User: My target is a cyclic-phosphate processing Receiver domain-containing protein from Oscillospiraceae, possibly just one domain of it.

Target sequence: MGLKLFVDDTRDFPKGYECVRSYDDCIMYFRLFGDFDHVSLDYHLGEEHTGLDILKWMKENGKEPKHINIHSNHIVGMREMKKYAEENFKNSVITMNTLYK

Starting minibinder, 92 residues: MDEEELKKLVKIWLKLINAVMKDDTKEFRKYAKQMYELLKDETSEKAKKYLKHLFSLINAFEKGDEKEVRKYLKKMRKTLMEMLDEVLKENQ

Predicted starting complex, target first:
Amino acid sequence: MGLKLFVDDTRDFPKGYECVRSYDDCIMYFRLFGDFDHVSLDYHLGEEHTGLDILKWMKENGKEPKHINIHSNHIVGMREMKKYAEENFKNSVITMNTLYK
Amino acid sequence: MDEEELKKLVKIWLKLINAVMKDDTKEFRKYAKQMYELLKDETSEKAKKYLKHLFSLINAFEKGDEKEVRKYLKKMRKTLMEMLDEVLKENQ
Repeated sequence: MGLKLFVDDTRDFPKGYECVRSYDDCIMYFRLFGDFDHVSLDYHLGEEHTGLDILKWMKENGKEPKHINIHSNHIVGMREMKKYAEENFKNSVITMNTLYK
Repeated sequence: MDEEELKKLVKIWLKLINAVMKDDTKEFRKYAKQMYELLKDETSEKAKKYLKHLFSLINAFEKGDEKEVRKYLKKMRKTLMEMLDEVLKENQ
């Protein structure tokens, strides 16, 4: 799959990405489309679930994009996501960009 | 409804949510119409339920009733997940 996924509850969607605004829609998209080459995740999704929960679901369900980017201004959440992603997605490139870095 | 039609529906669903988030009435009406056209001839009970929720969402959005908009977006998402479960079971 050559698709890119951007998960963010509020930001404008970048061009060239499939875009979702919630945890459940993200899970639905993975279930329906399989996997993505690139996934960019925010930590805060405006709901109980976070971007960390998406990473956990991806690990549990065998999703392994080539690139996982974390685009968040939430320092603690971003560090948790980075740690989890590096430990559980060893074959993925893990990057961190703040929204306005 | 087959998997390809569900993929079309999910893509329209995401665009509709984005229009709601931006409070973009023109985009909302555009994608609500596309969603209606995709679903109008579907006979399944879940597709009919989803379409009923779409009409409720349209009414709530046109009134500017943010609580009702949120309510029907949640109901639509739940119904869409149920449709996905059925489609993926059939494809196993």

Where does the binder sit?

Expert: All the structures and binding outcomes here are computed predictions, not measurements. The site centres on a target helix bearing Asp24, Asp25, Met28, Tyr29, Arg31 and Leu32, with nearby strand and loop residues including Asp12, Val20, Arg21 and Phe33. The binder meets it with helices 1 and 4. Each variant is built on the best design so far, called the reference.

User: How does I17M+N18L look for binding?

Expert: Poor; predicted binding deteriorates. On binder helix 1, Ile17 grazes target Asp25, while Asn18 rests against target Phe13 and hydrogen-bonds to Arg21. The variant has no reliable placement. Leucine's side chain cannot make that bond, which may matter, but the two changes are not separated.

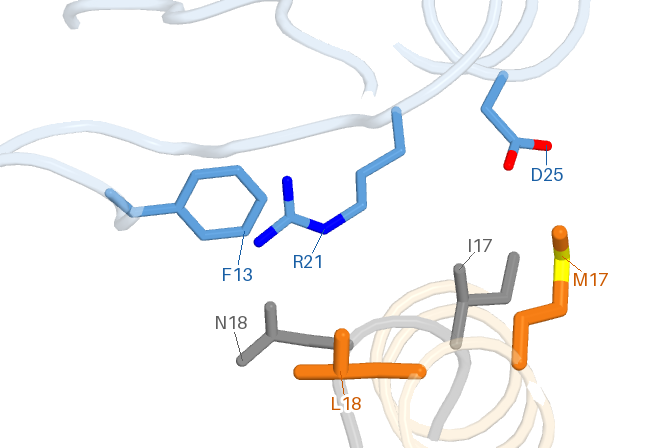
I17M+N18L is shown with old side chains in gray, new ones in orange, and target Phe13, Arg21 and Asp25 in blue. Throughout, dashed lines are the polar contacts of just the one model drawn; a bond that most other predictions lack is treated as absent in the text.

User: What is the expected outcome of M21V?

Expert: Likely improved, and it becomes the reference. Valine keeps methionine's contact from helix 1 to target Arg21, and binder Met81 gains one with target Asp24. A compact side chain may let the binder settle closer.

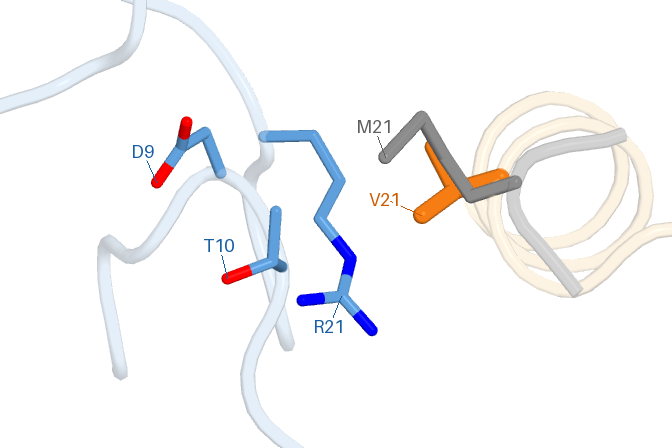
M21V is shown beside target Asp9, Thr10 and Arg21.

User: How does L6E+K11E compare with the reference?

Expert: It probably underperforms by a wide margin. Binder Leu6 and Lys11, on helix 1, lie against target Leu32 and Phe33 respectively. The variant cannot be docked with confidence, plausibly because carboxylates are costly to bury against this hydrophobic patch.

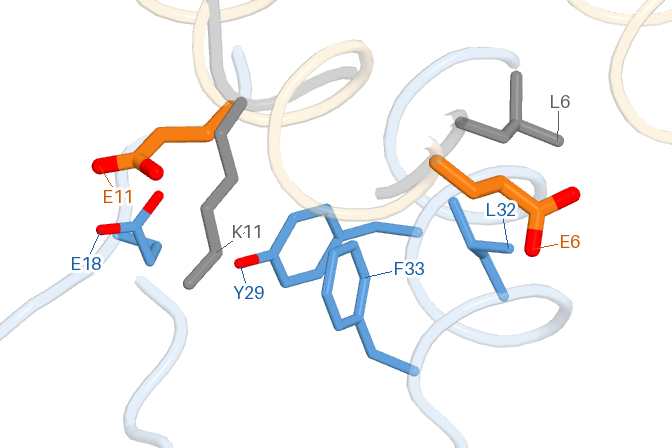
L6E+K11E is overlaid on the reference pose near target Glu18, Leu32 and Phe33.

User: Is the L6F variant a weaker or stronger partner?

Expert: Weaker, the prediction suggests. Phenylalanine touches target Leu32 just as leucine does, and binder Asn18 gains contact with target Phe13, so the contacts do not explain the decline.

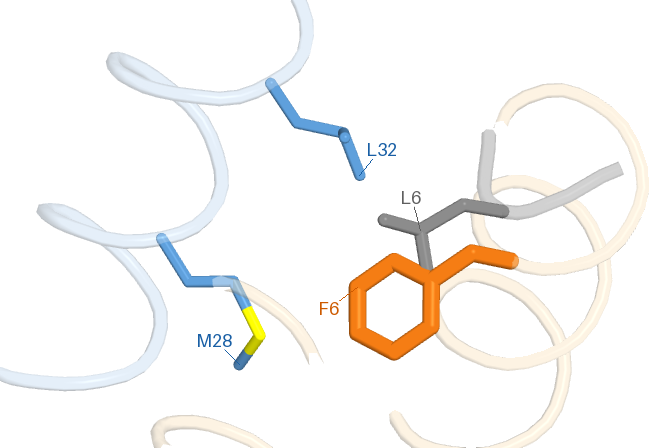
L6F is shown beside target Met28 and Leu32.

User: How does K22M look?

Expert: Promising: predicted binding improves, and the change is kept. Binder Lys22, on helix 1, forms a salt bridge with target Asp12, whereas methionine simply lies against that residue. An exposed salt bridge competes with water, so it may be worth less here than the packing.

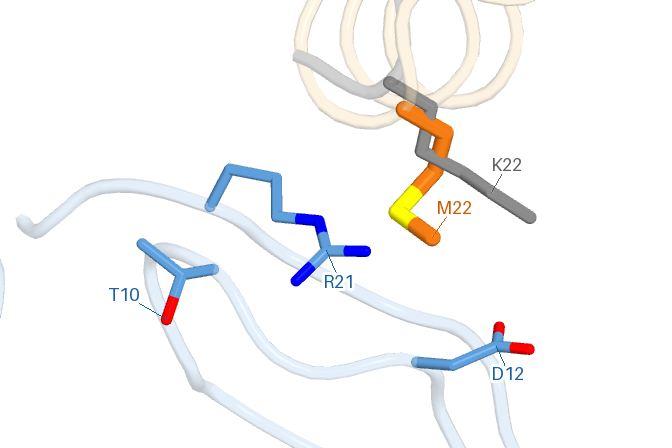
K22M is shown beside target Thr10, Asp12 and Arg21.

User: What should I expect from E3M+V21K+L80A?

Expert: Likely severe impairment. In the reference, binder Glu3 brushes target Leu32, binder Val21 meets target Thr10 and Arg21, and Leu80 on binder helix 4 covers target Met28. No trustworthy pose emerges for the variant. Lysine might repel the arginine and alanine might uncover the methionine, but no single change can be blamed.

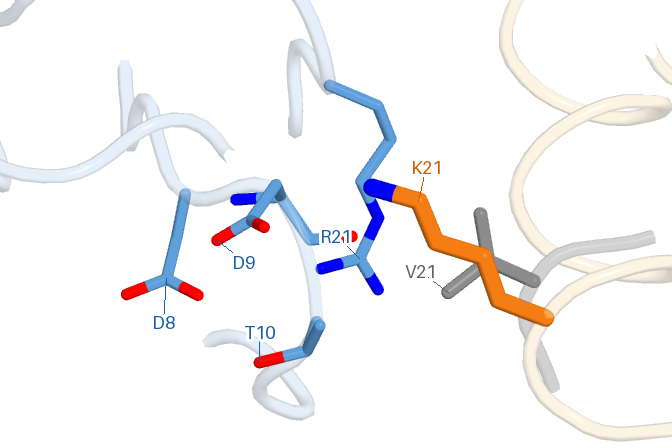
V21K is overlaid on the reference pose near target Asp9, Thr10 and Arg21.

User: Evaluate K11L+N18S+L51K against the reference.

Expert: It probably outperforms the reference, and all three changes carry forward. Binder Leu11 keeps lysine's contact with target Phe33 and adds Glu18, while binder Ser18 preserves the hydrogen bond to target Arg21. Position 51, on binder helix 3, has no lasting target contact either way, and binder Val10 loses touch with target Phe33. Leucine may suit the aromatic neighbour better, though the gain belongs to the set.

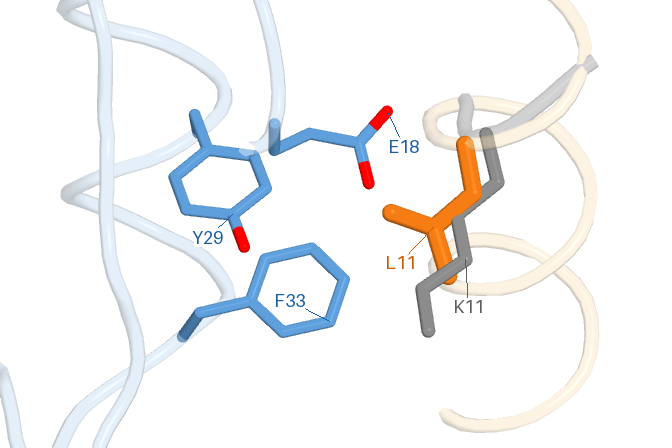
K11L is shown beside target Glu18, Tyr29 and Phe33.

User: Does D2S+I17V make a weaker or stronger partner?

Expert: Stronger, by prediction, so both changes stay. Binder position 2 lies in a loop with no steady target contact before or after, and Val17 meets target Arg21 as Ile17 does. The contacts offer no clear reason for the gain.

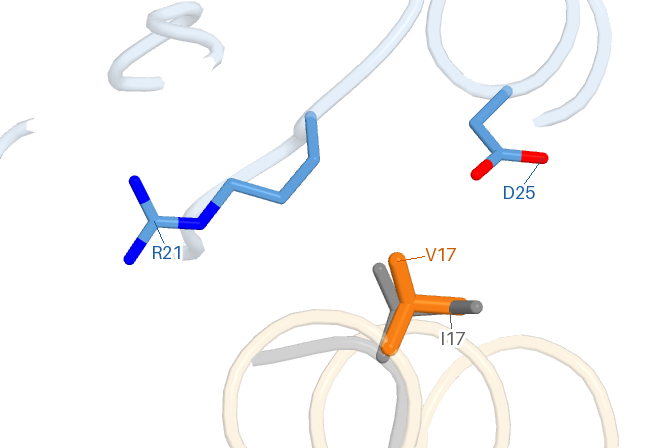
I17V is shown beside target Arg21 and Asp25.

User: How does V10K+L11A+M22D look for binding?

Expert: Very poor; modelled binding deteriorates sharply. Binder Val10 touches target Leu32, Leu11 touches target Glu18 and Phe33, and Met22 touches target Asp12. The variant's placement is uncertain. A charge beside leucine, a shortened hydrophobic side chain and an acid facing an acid could each contribute.

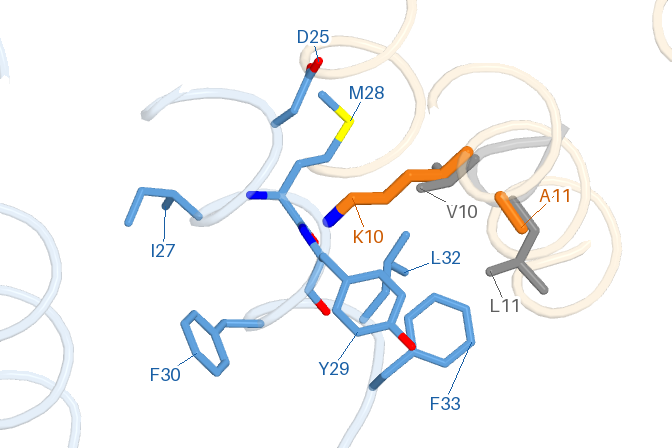
V10K+L11A is overlaid on the reference pose near target Met28, Tyr29, Leu32 and Phe33.

User: Report the expected outcome of L11A+W13Y+S56N.

Expert: Likely much impaired. Binder Ala11 loses leucine's contacts with target Glu18 and Phe33. Binder Tyr13 keeps tryptophan's packing and hydrogen bond with target Asp25 and adds Met28, while position 56, on helix 3, stays out of the interface. Among other shifts, binder Val10 gains target Met28 and Tyr29, but binder Leu14 loses target Glu18 and Val20. Helix 1 may be tilting away from the target strand.

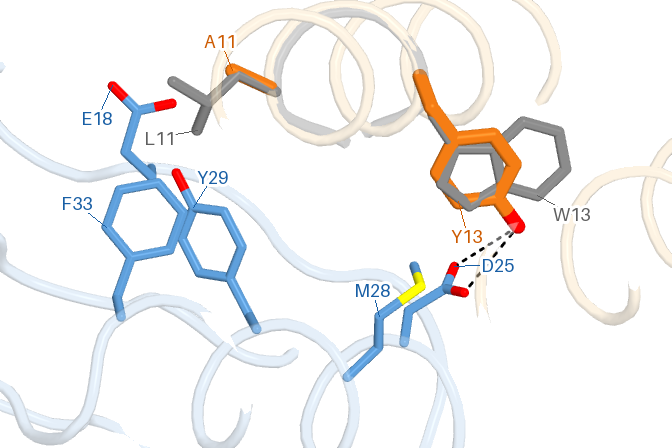
L11A+W13Y is shown beside target Glu18, Asp25, Met28 and Phe33.

User: How does L80N affect the binder?

Expert: It probably falls far below the reference. Asparagine still touches target Met28, but a polar amide is presumably a poorer match for methionine than leucine is. Binder Leu11 and Leu14 also lose target Glu18, and binder Met81 loses target Asp24, although binder Val10 gains target Met28.

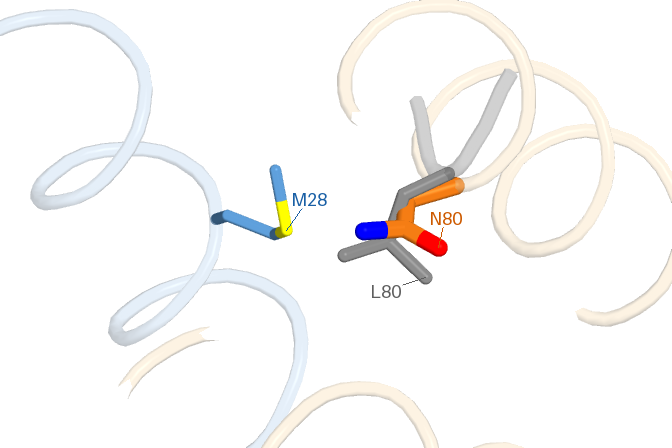
L80N is shown beside target Met28.

User: Is S18M weaker or stronger?

Expert: Much weaker, it appears from the prediction. Binder Ser18 hydrogen-bonds to target Arg21, and with methionine no dependable pose is found. Since asparagine also makes that bond, the position seems to suit a short polar side chain.

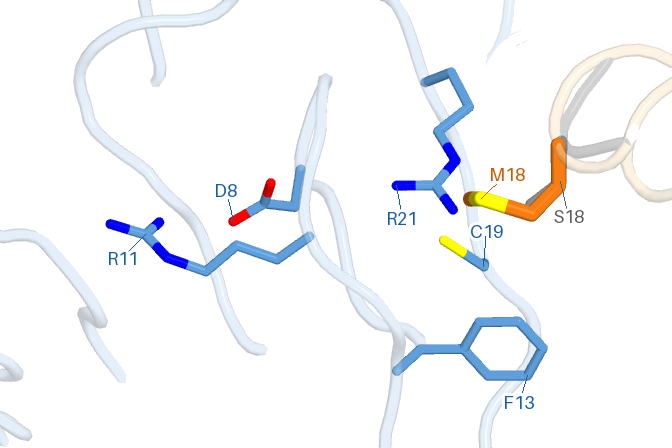
S18M is overlaid on the reference pose near target Phe13, Cys19 and Arg21.

User: How does L84V look?

Expert: Unremarkable, with predicted binding about unchanged, so the reference keeps Leu84. This helix 4 residue touches target Met28, Arg31 and Leu32. Valine gives up only Arg31, suggesting that the two hydrophobic contacts matter more.

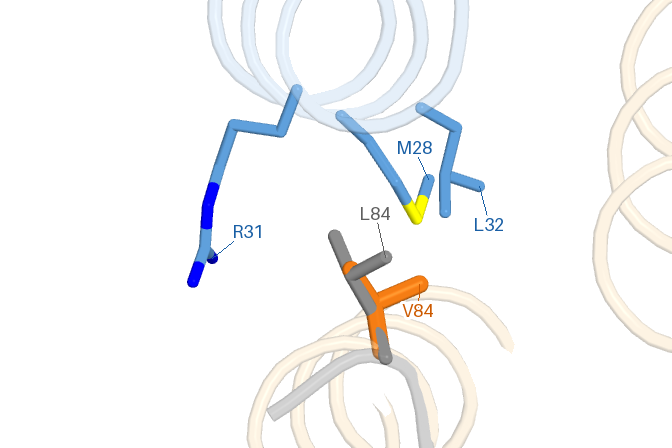
L84V is shown beside target Met28, Arg31 and Leu32.

User: What is expected of V10M+S18Q+V21Q?

Expert: Likely a large loss. Binder Val10 meets target Leu32, Ser18 bonds to target Arg21, and Val21 sits against target Thr10 and Arg21. The variant cannot be placed reliably. All three replacements are longer, so crowding along helix 1 is plausible.

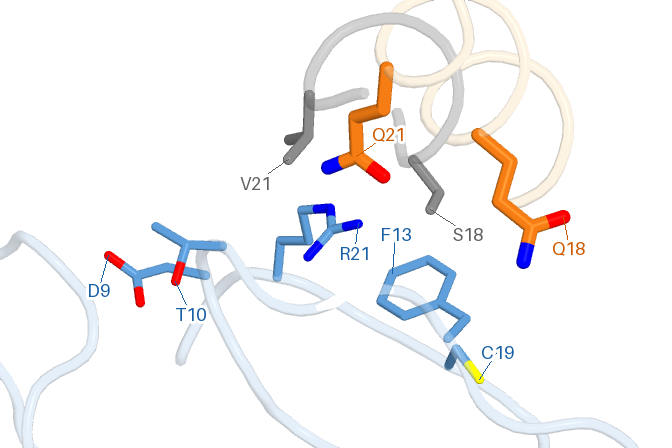
S18Q+V21Q is shown beside target Thr10, Phe13 and Arg21.

User: Evaluate L11Y+M22N.

Expert: It probably underperforms the reference badly. Binder Tyr11 trades leucine's contacts with target Glu18 and Phe33 for target Met1, and Asn22 replaces packing against target Asp12 with a hydrogen bond. Binder Val10 gains target Tyr29, but Leu14 loses target Glu18 and Val20. The ring may not fit where leucine does, though its effect is not isolated.

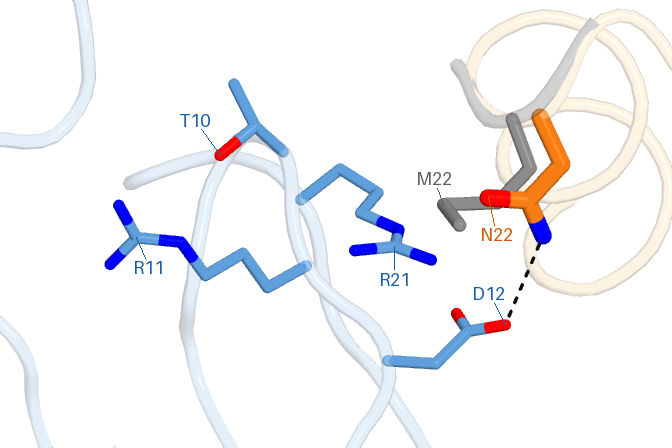
M22N is shown beside target Thr10, Arg11, Asp12 and Arg21.

User: Is K15H+V17R+L80V a weaker or stronger partner?

Expert: Far weaker, as modelled. Binder Lys15 forms a salt bridge with target Glu18, Val17 leans on target Arg21, and Leu80 covers target Met28. The variant's pose is unresolved. Losing the bridge, pairing two arginines and shortening the leucine are all possible causes.

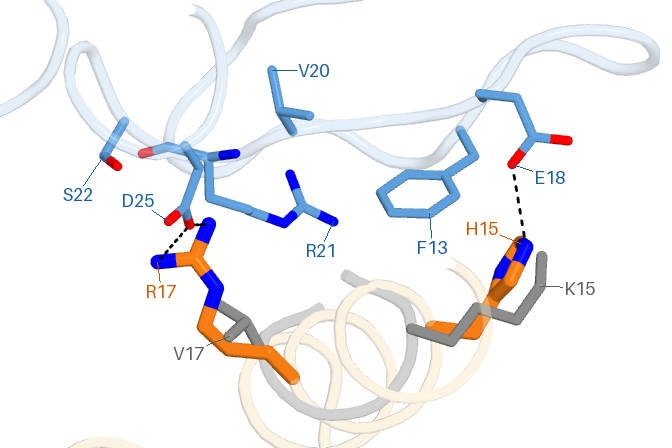
K15H+V17R is shown beside target Glu18, Arg21 and Asp25.

User: How does L11R look for binding?

Expert: Poor; computed binding declines. Arginine keeps leucine's contact with target Phe33 but loses Glu18, despite their opposite charges. Binder Leu14 also loses target Glu18, and Met81 loses target Met28. Nonpolar fit seems to count for more here than charge.

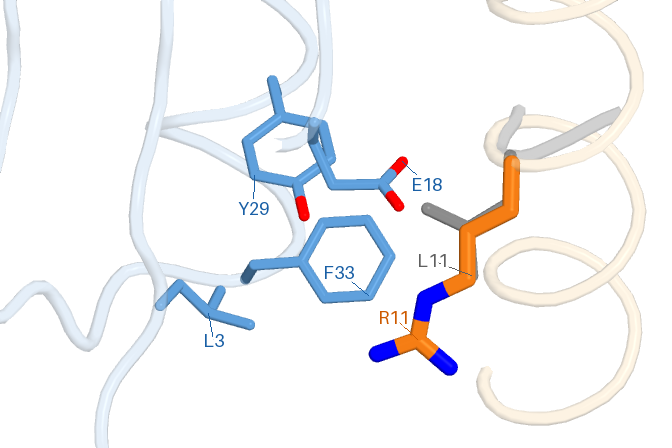
L11R is shown beside target Glu18, Tyr29 and Phe33.

User: What is the expected outcome of L6I+L84R?

Expert: Likely greatly impaired. Binder Leu6 and Leu84 both touch target Leu32, and Leu84 also meets target Met28 and Arg31. No convincing pose is found for the variant. The new arginine may repel target Arg31 or bury a charge, but isoleucine's different branching could also contribute.

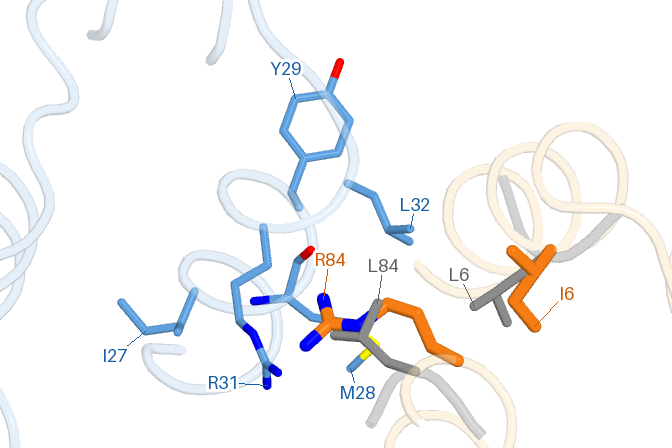
L6I+L84R is overlaid on the reference pose near target Met28, Arg31 and Leu32.

User: How does K7E compare with the reference?

Expert: It probably does far worse. Binder Lys7, on helix 1, lies across target Leu32 and Phe33, and glutamate leaves the binder's placement in doubt. Lysine's long hydrocarbon stem may provide packing that a shorter, acidic side chain cannot.

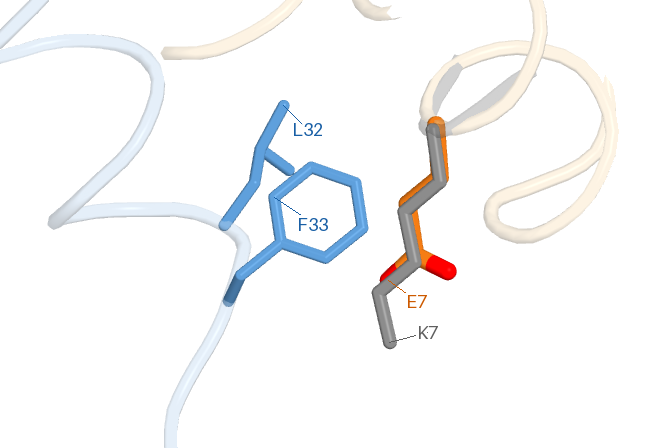
K7E is overlaid on the reference pose near target Leu32 and Phe33.

User: Which design is best overall?

Expert: The one carrying D2S+K11L+I17V+N18S+M21V+K22M+L51K. It is predicted to bind far better than the starting design, and its interface is modelled with confidence.

Final sequence: MSEEELKKLVLIWLKLVSAVVMDDTKEFRKYAKQMYELLKDETSEKAKKYKKHLFSLINAFEKGDEKEVRKYLKKMRKTLMEMLDEVLKENQ

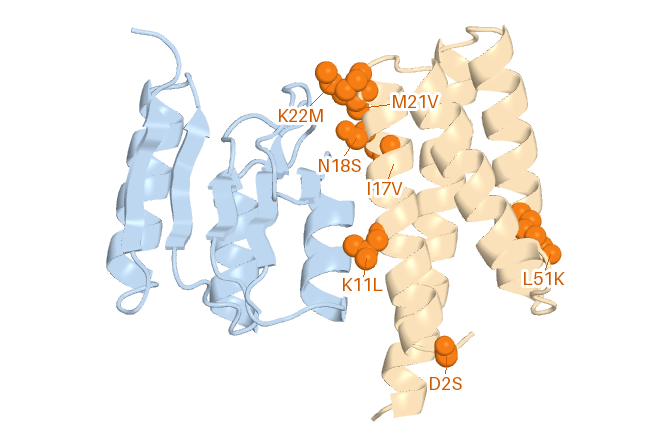
The final complex is shown with the target in pale blue, the binder in pale orange, and side chains that differ from the start as orange spheres.

User: What does this target want from a binder?

Expert: The predictions favor nonpolar cover for target Met28, Leu32 and Phe33. The binder supplies it with Leu6, the stem of Lys7, Val10 and Leu11 on helix 1, and with Leu80, Met81 and either leucine or valine at 84 on helix 4. Around target Arg21 they favor compact binder residues, with valines at 17 and 21 and a short hydrogen-bonding side chain at 18. Beside target Asp12, they prefer methionine to lysine at binder position 22.

The modelled interface also has binder Leu14 against target Val20 and Tyr29, Trp13 and Arg77 bonding to target Asp25, and salt bridges from Lys15 to target Glu18 and from Asp85 to target Arg31, although no variant tests these alone.

On the binder, the predictions argue against phenylalanine at 6, glutamate at 7, arginine at 11, methionine at 18 and asparagine at 80. Combined changes suggest, less firmly, also avoiding charges at 6, 10 and 84, alanine or tyrosine at 11, and long basic side chains facing target Arg21.